Designing a minibinder for a Spiroplasma ATP synthase delta subunit

The target was F0F1 ATP synthase subunit delta from an unclassified Spiroplasma, possibly just one domain of it.

Target sequence: MIQNWAWALLKLGQEEKQLDIMSKQSIHLIKLFFEYPRIIDILSTHNLEKQKQRKIIDKIFQDKANDIFVNFFKLLIDRNNFRQVRLILKVFRNLCNERANVFYGIVFSTIKLQQEVIDKIEKKIGKILQQKVELVNKIDLSLIAGIKVKVQDQIFDGSIKGRLLAMKRNIENK

Starting binder: MSKDNFTDEDVEEEVERFMRWLENEGYYAPLEKYATPSKPSFKGMSKYDLLKLYFDNGDFDKKR

All structures and outcomes here were computed, and none was checked by experiment.

The first mutant, E14R with F55L, was expected to hurt badly. No reliable binding pose emerged. In helix 1, binder E14 had formed a salt bridge with target R38 and a hydrogen bond with target Y36, so arginine there would probably face repulsion. Binder F55, in helix 3, had rested on target M1, N4 and W5; this mutant could not separate the two changes.

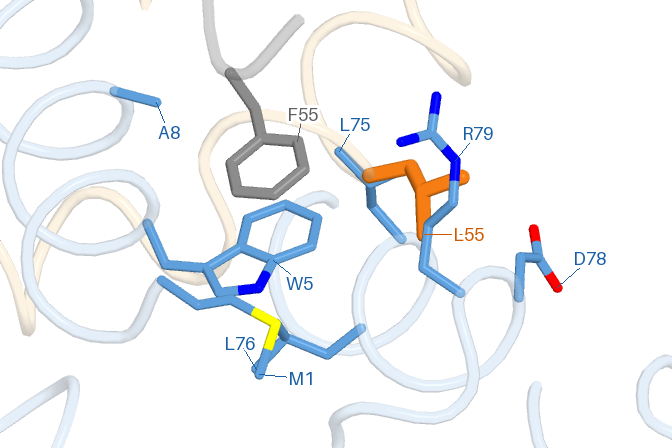
F55L with the mutant laid onto the earlier pose, showing the old side chain in gray, the new in orange, and target residues including M1, W5 and A8 in blue. Throughout, dashed lines are the polar contacts of just the one model drawn; some don't hold up in repeat predictions, and the text doesn't count them.

Y54I, F55L and R64Q together were expected to make little difference. In helix 3, I54 kept the tyrosine's packing on target A8, K11 and L12 but lost its hydrogen bond to E15. L55 traded target M1 for A8, and binder position 64 had no lasting contact either way. The tolerance of leucine pointed to E14R as the earlier problem.

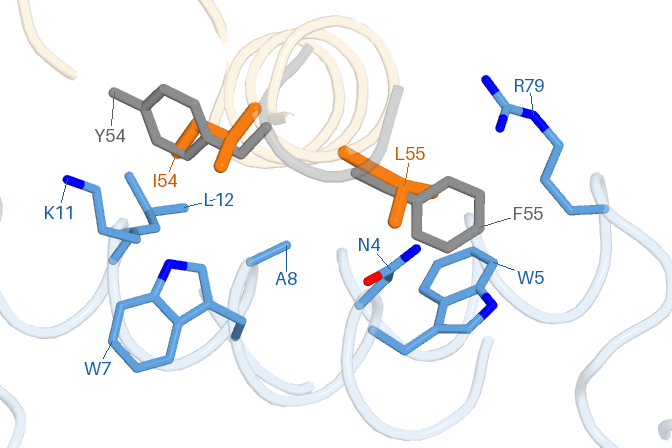
Y54I and F55L near target N4, W5, A8, K11 and L12.

Pairing F6E with L51K was expected to hurt severely, and left no dependable pose. The binder's loop residue F6 had lain against target D41, I42 and T45, and its helix 3 residue L51 against target L9, L12, N71 and F72. Both changes put charge on largely nonpolar surfaces, and either could have been responsible.

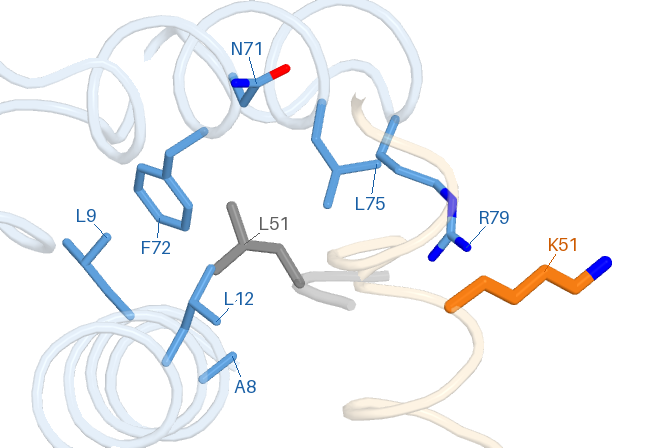
L51K laid onto the earlier pose, near target L9, L12, N71 and F72.

S41L with Y48W was expected to hurt. The loop serine's hydrogen bond to target E16 gave way to leucine packing on E15. In helix 3, tryptophan stayed on target N71, L75 and D78 but lost K74 and the hydrogen bond to D78. Added bulk apparently did not repay the lost polar contacts.

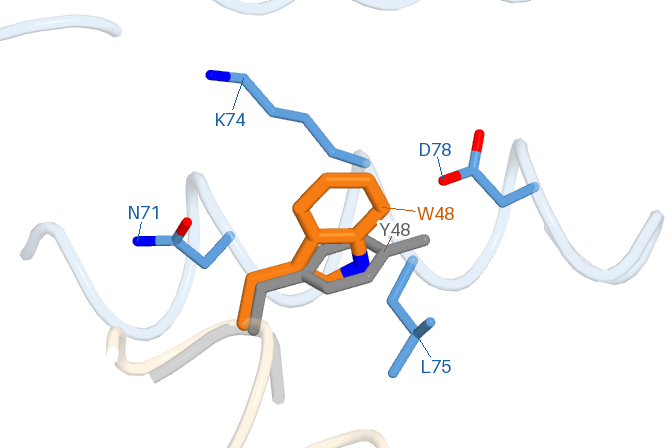
Y48W beside target N71, K74, L75 and D78.

E14D and L31A were expected to hurt greatly, with no credible pose found. Aspartate kept the charge of binder E14 but may have been too short to reach target Y36 and R38. Alanine removed most of a helix 2 side chain that had packed on target Q25, H28 and L29.

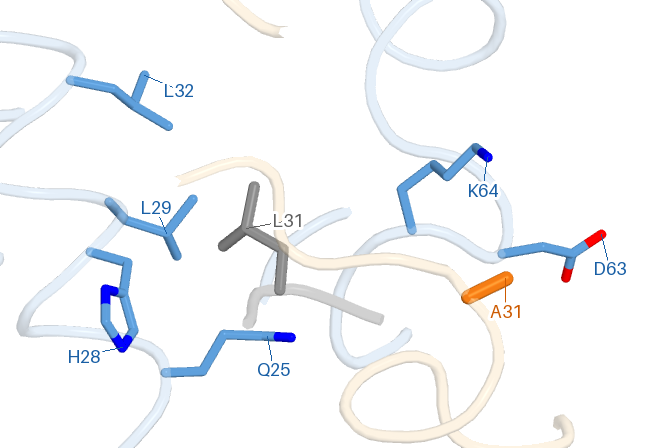
L31A laid onto the earlier pose, near target Q25, H28 and L29.

Neither help nor harm was expected from S41T with Y54I. Threonine only grazed target E16, and isoleucine again covered target A8, K11 and L12 without bonding to E15. The hydrogen bonds from both old side chains therefore looked dispensable.

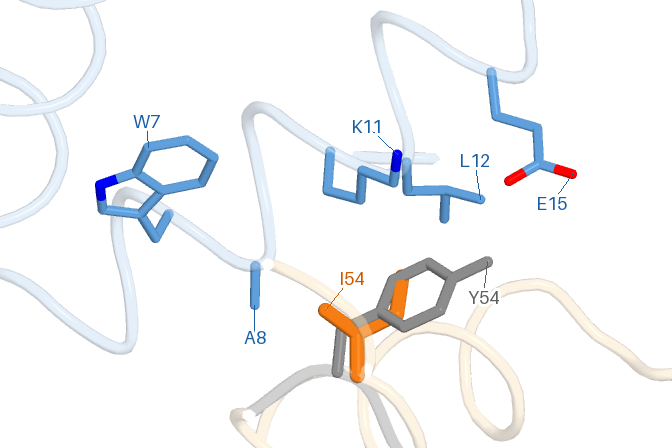
Y54I beside target A8, K11, L12 and E15.

The combination of P30E, F42R and F60Y was expected to help greatly, and became the working design. E30 in helix 2 still touched target H28, and Y60 in the tail still lay on target Q3, N4 and W7. At loop position 42, a phenylalanine that had skimmed target E15 and E16 became an arginine near target K17, a like charge. These contacts did not explain the gain.

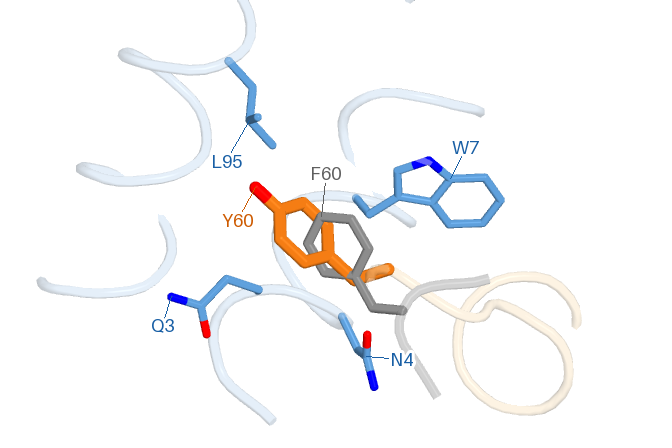
F60Y against target Q3, N4 and W7.

W21F, E32R and F55L were expected to leave binding much as it was. In helix 1, F21 kept target Y36 but let go of L32 and E35. R32 in helix 2 still packed on target K64, though a like-charge pairing replaced the salt bridge, and L55 kept target N4 and W5. The lost contacts seemed secondary.

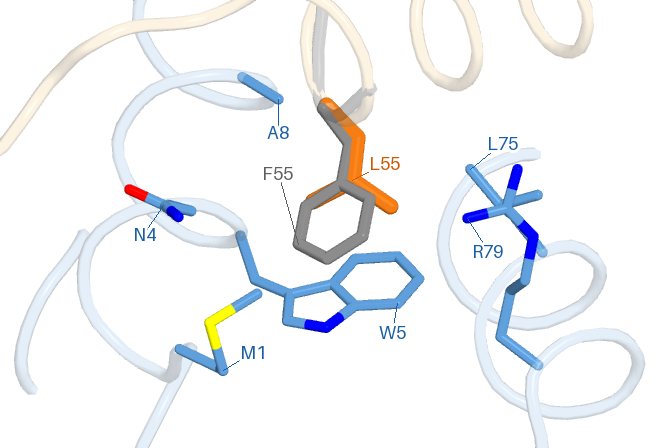
F55L near target N4, W5 and A8.

L22Y with Y27L was expected to hurt heavily. Binder Y22 in helix 1 still met target L32, but L27 in helix 2 lost both the packing on that residue and the hydrogen bond to target E35, and scarcely reached K31. Binder Y28 also lost its bond to the backbone of target I60, suggesting a wider disturbance.

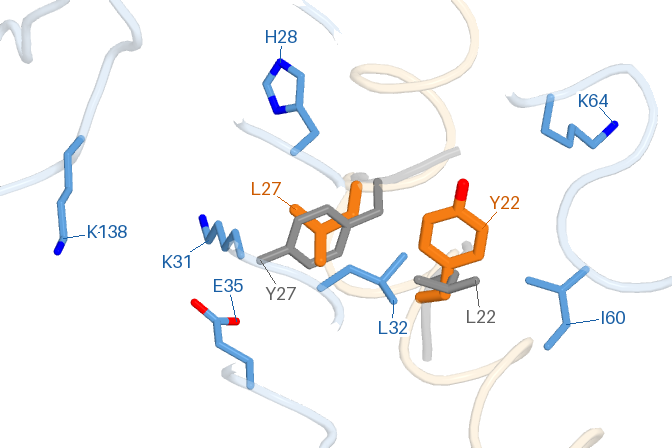
Y27L and L22Y near target K31, L32 and E35.

S38D with Y54I was expected to help, and both changes joined the working design. The loop serine had only brushed target D67; aspartate hydrogen-bonded to target N71 despite D67's like charge. Nearby, binder T36 gained bonds to the backbone of target A65 and D67. I54 kept its packing on target A8, K11 and L12. Since Y54I had appeared in neutral mutants, a better-anchored loop was the likelier explanation.

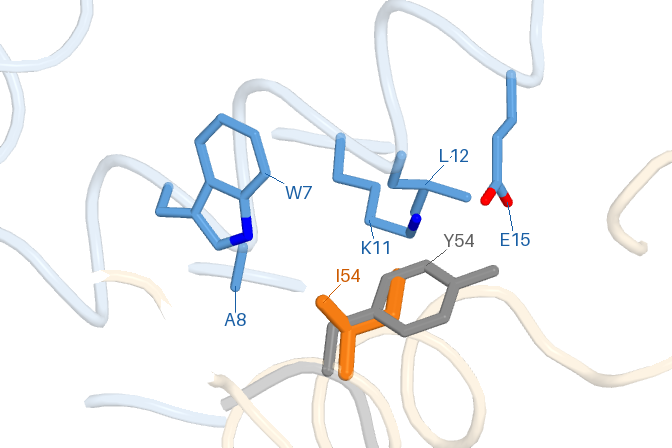
Y54I near target A8, K11 and L12.

Together, E16R, K47Y and D56R were expected to hurt. Each removed a salt bridge: helix 1's E16 to target K59, and helix 3's K47 and D56 to target D67 and R79, respectively. Y47 kept the packing and hydrogen-bonded to target E16 and Q18, but this apparently could not compensate, with binder R56 now facing a positive charge.

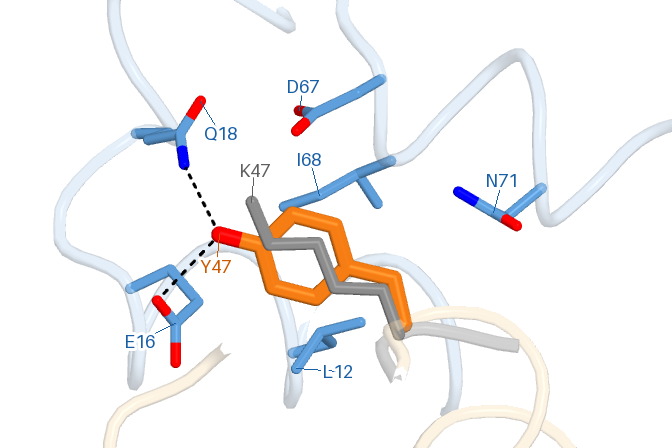
K47Y among target L12, E16, Q18, D67, I68 and N71.

P37G and R42E were also expected to hurt. In the working design, binder R42 packed on target E16 and K17 and bonded to E16 through its backbone; glutamate hardly touched E16. The proline had made little contact, but glycine may have loosened the loop, as binder T36 and D38 lost their bonds to target A65 and N71.

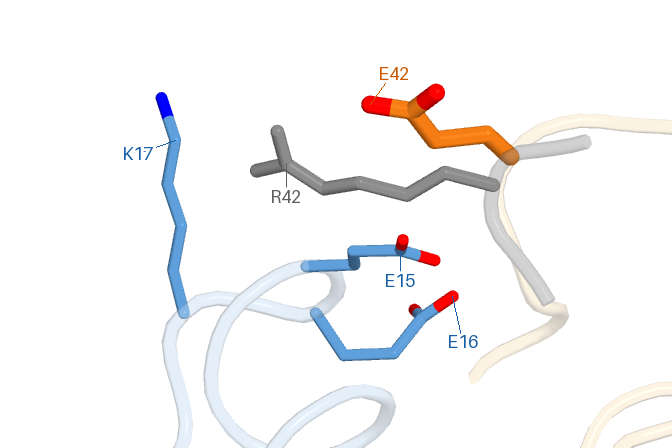
R42E near target E15, E16 and K17.

F6V, L31S and R42Q were expected to hurt badly. Valine lost the phenylalanine's packing on target R38, I42 and T45. Serine bonded to the backbone of target K64 but gave up Q25 and L29, and glutamine made only faint contact with target E16. With all these sites weakened, no single change could be blamed.

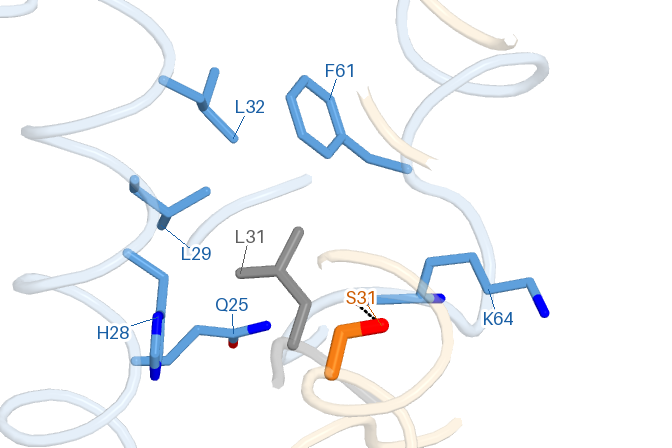
L31S near target Q25, L29 and K64.

Little effect was expected from D38N, K39R and F55L. Binder N38 kept the hydrogen bond to target N71, suggesting that the bond mattered more than the charge. The loop's contact from position 39 to target D67 used the binder backbone and survived. L55 again swapped target M1 for A8.

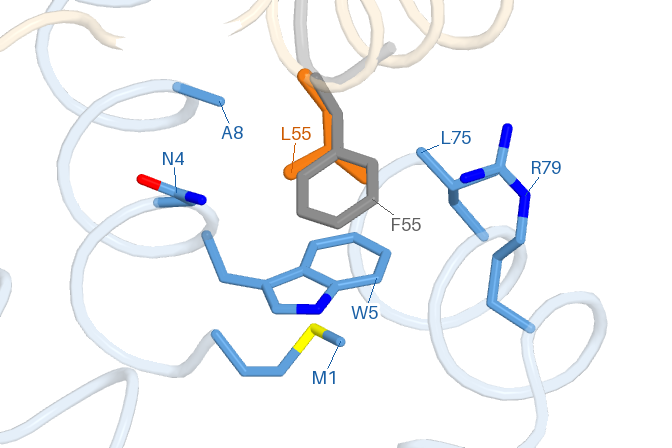
F55L beside target M1, N4, W5 and A8.

Y28F with T36P was expected to hurt. In helix 2, phenylalanine still packed on target K64 but lacked the hydroxyl that had bonded to the backbone of target I60. Proline, with neither a hydroxyl nor a backbone NH, lost the loop's bonds to target A65 and D67 and rested on I21 and N66 instead. Either loss could have mattered.

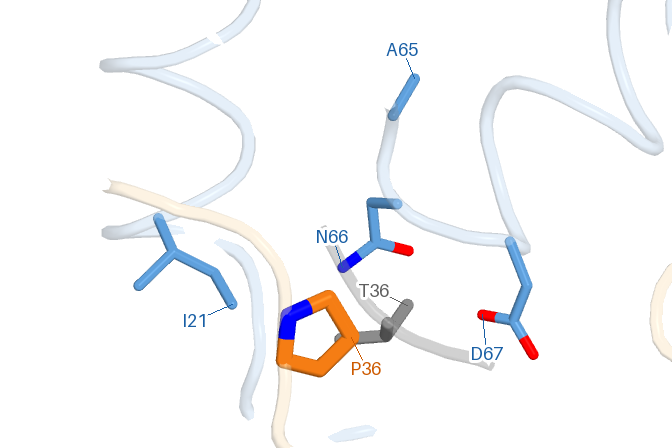
T36P near target I21, A65, N66 and D67.

K39D and F55K were expected to hurt severely. The pose shifted, and neither new residue held a stable contact. Aspartate may have been repelled by target D67, while lysine probably suited the surface around target M1 and W5 less well than phenylalanine or leucine.

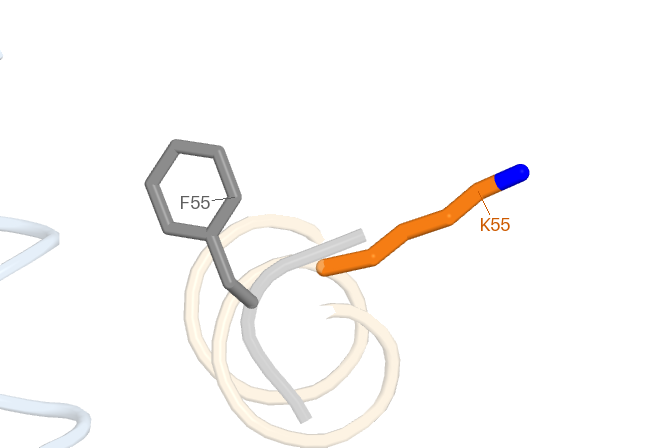
F55K with the old binder laid onto the new pose, and no target residue near enough to draw.

K39R with F55L was expected neither to help nor to hurt. R39 retained the backbone bond to target D67, and L55 packed on target N4, W5 and A8. Conserving positive charge at one site and nonpolar character at the other appeared sufficient.

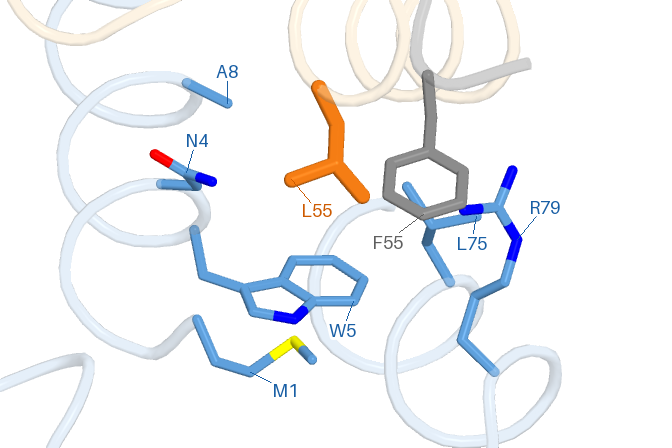
F55L next to target N4, W5 and A8.

The best design overall carried P30E, S38D, F42R, Y54I and F60Y, and its predicted interface was much better than the starting binder's.

Final binder: MSKDNFTDEDVEEEVERFMRWLENEGYYAELEKYATPDKPSRKGMSKYDLLKLIFDNGDYDKKR

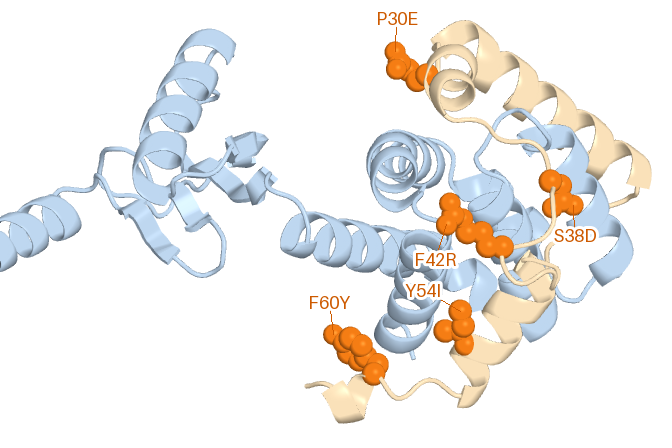
The final complex, with the target pale blue, the binder pale orange, and side chains that differ from the start as orange spheres.

The predictions favored nonpolar side chains at binder F6, L31 and L51, facing target I42, L29 and L12/F72, respectively. Binder position 55 accepted phenylalanine or leucine against target W5, and position 54 tyrosine or isoleucine against target L12. Binder V15, F18 and M19 packed around target I60 but were never varied.

Among polar contacts, the predictions favored binder E14 against target R38 and Y36, Y27 and Y28 bonding to target E35 and I60, and helix 3's Y48 bonding to target D78. They also favored keeping the salt bridges from binder E16, K47 and D56. In the central loop, the preferred binder residues were T36 and P37, aspartate or asparagine at 38 to reach target N71, lysine or arginine at 39 near target D67, and arginine at 42.

Mutants fared worst in the predictions when they put charge on nonpolar patches, reversed the charge facing target R38 or D67, or shrank binder F6, Y27 or L31. Because changes always came in groups, these preferences remained inferences.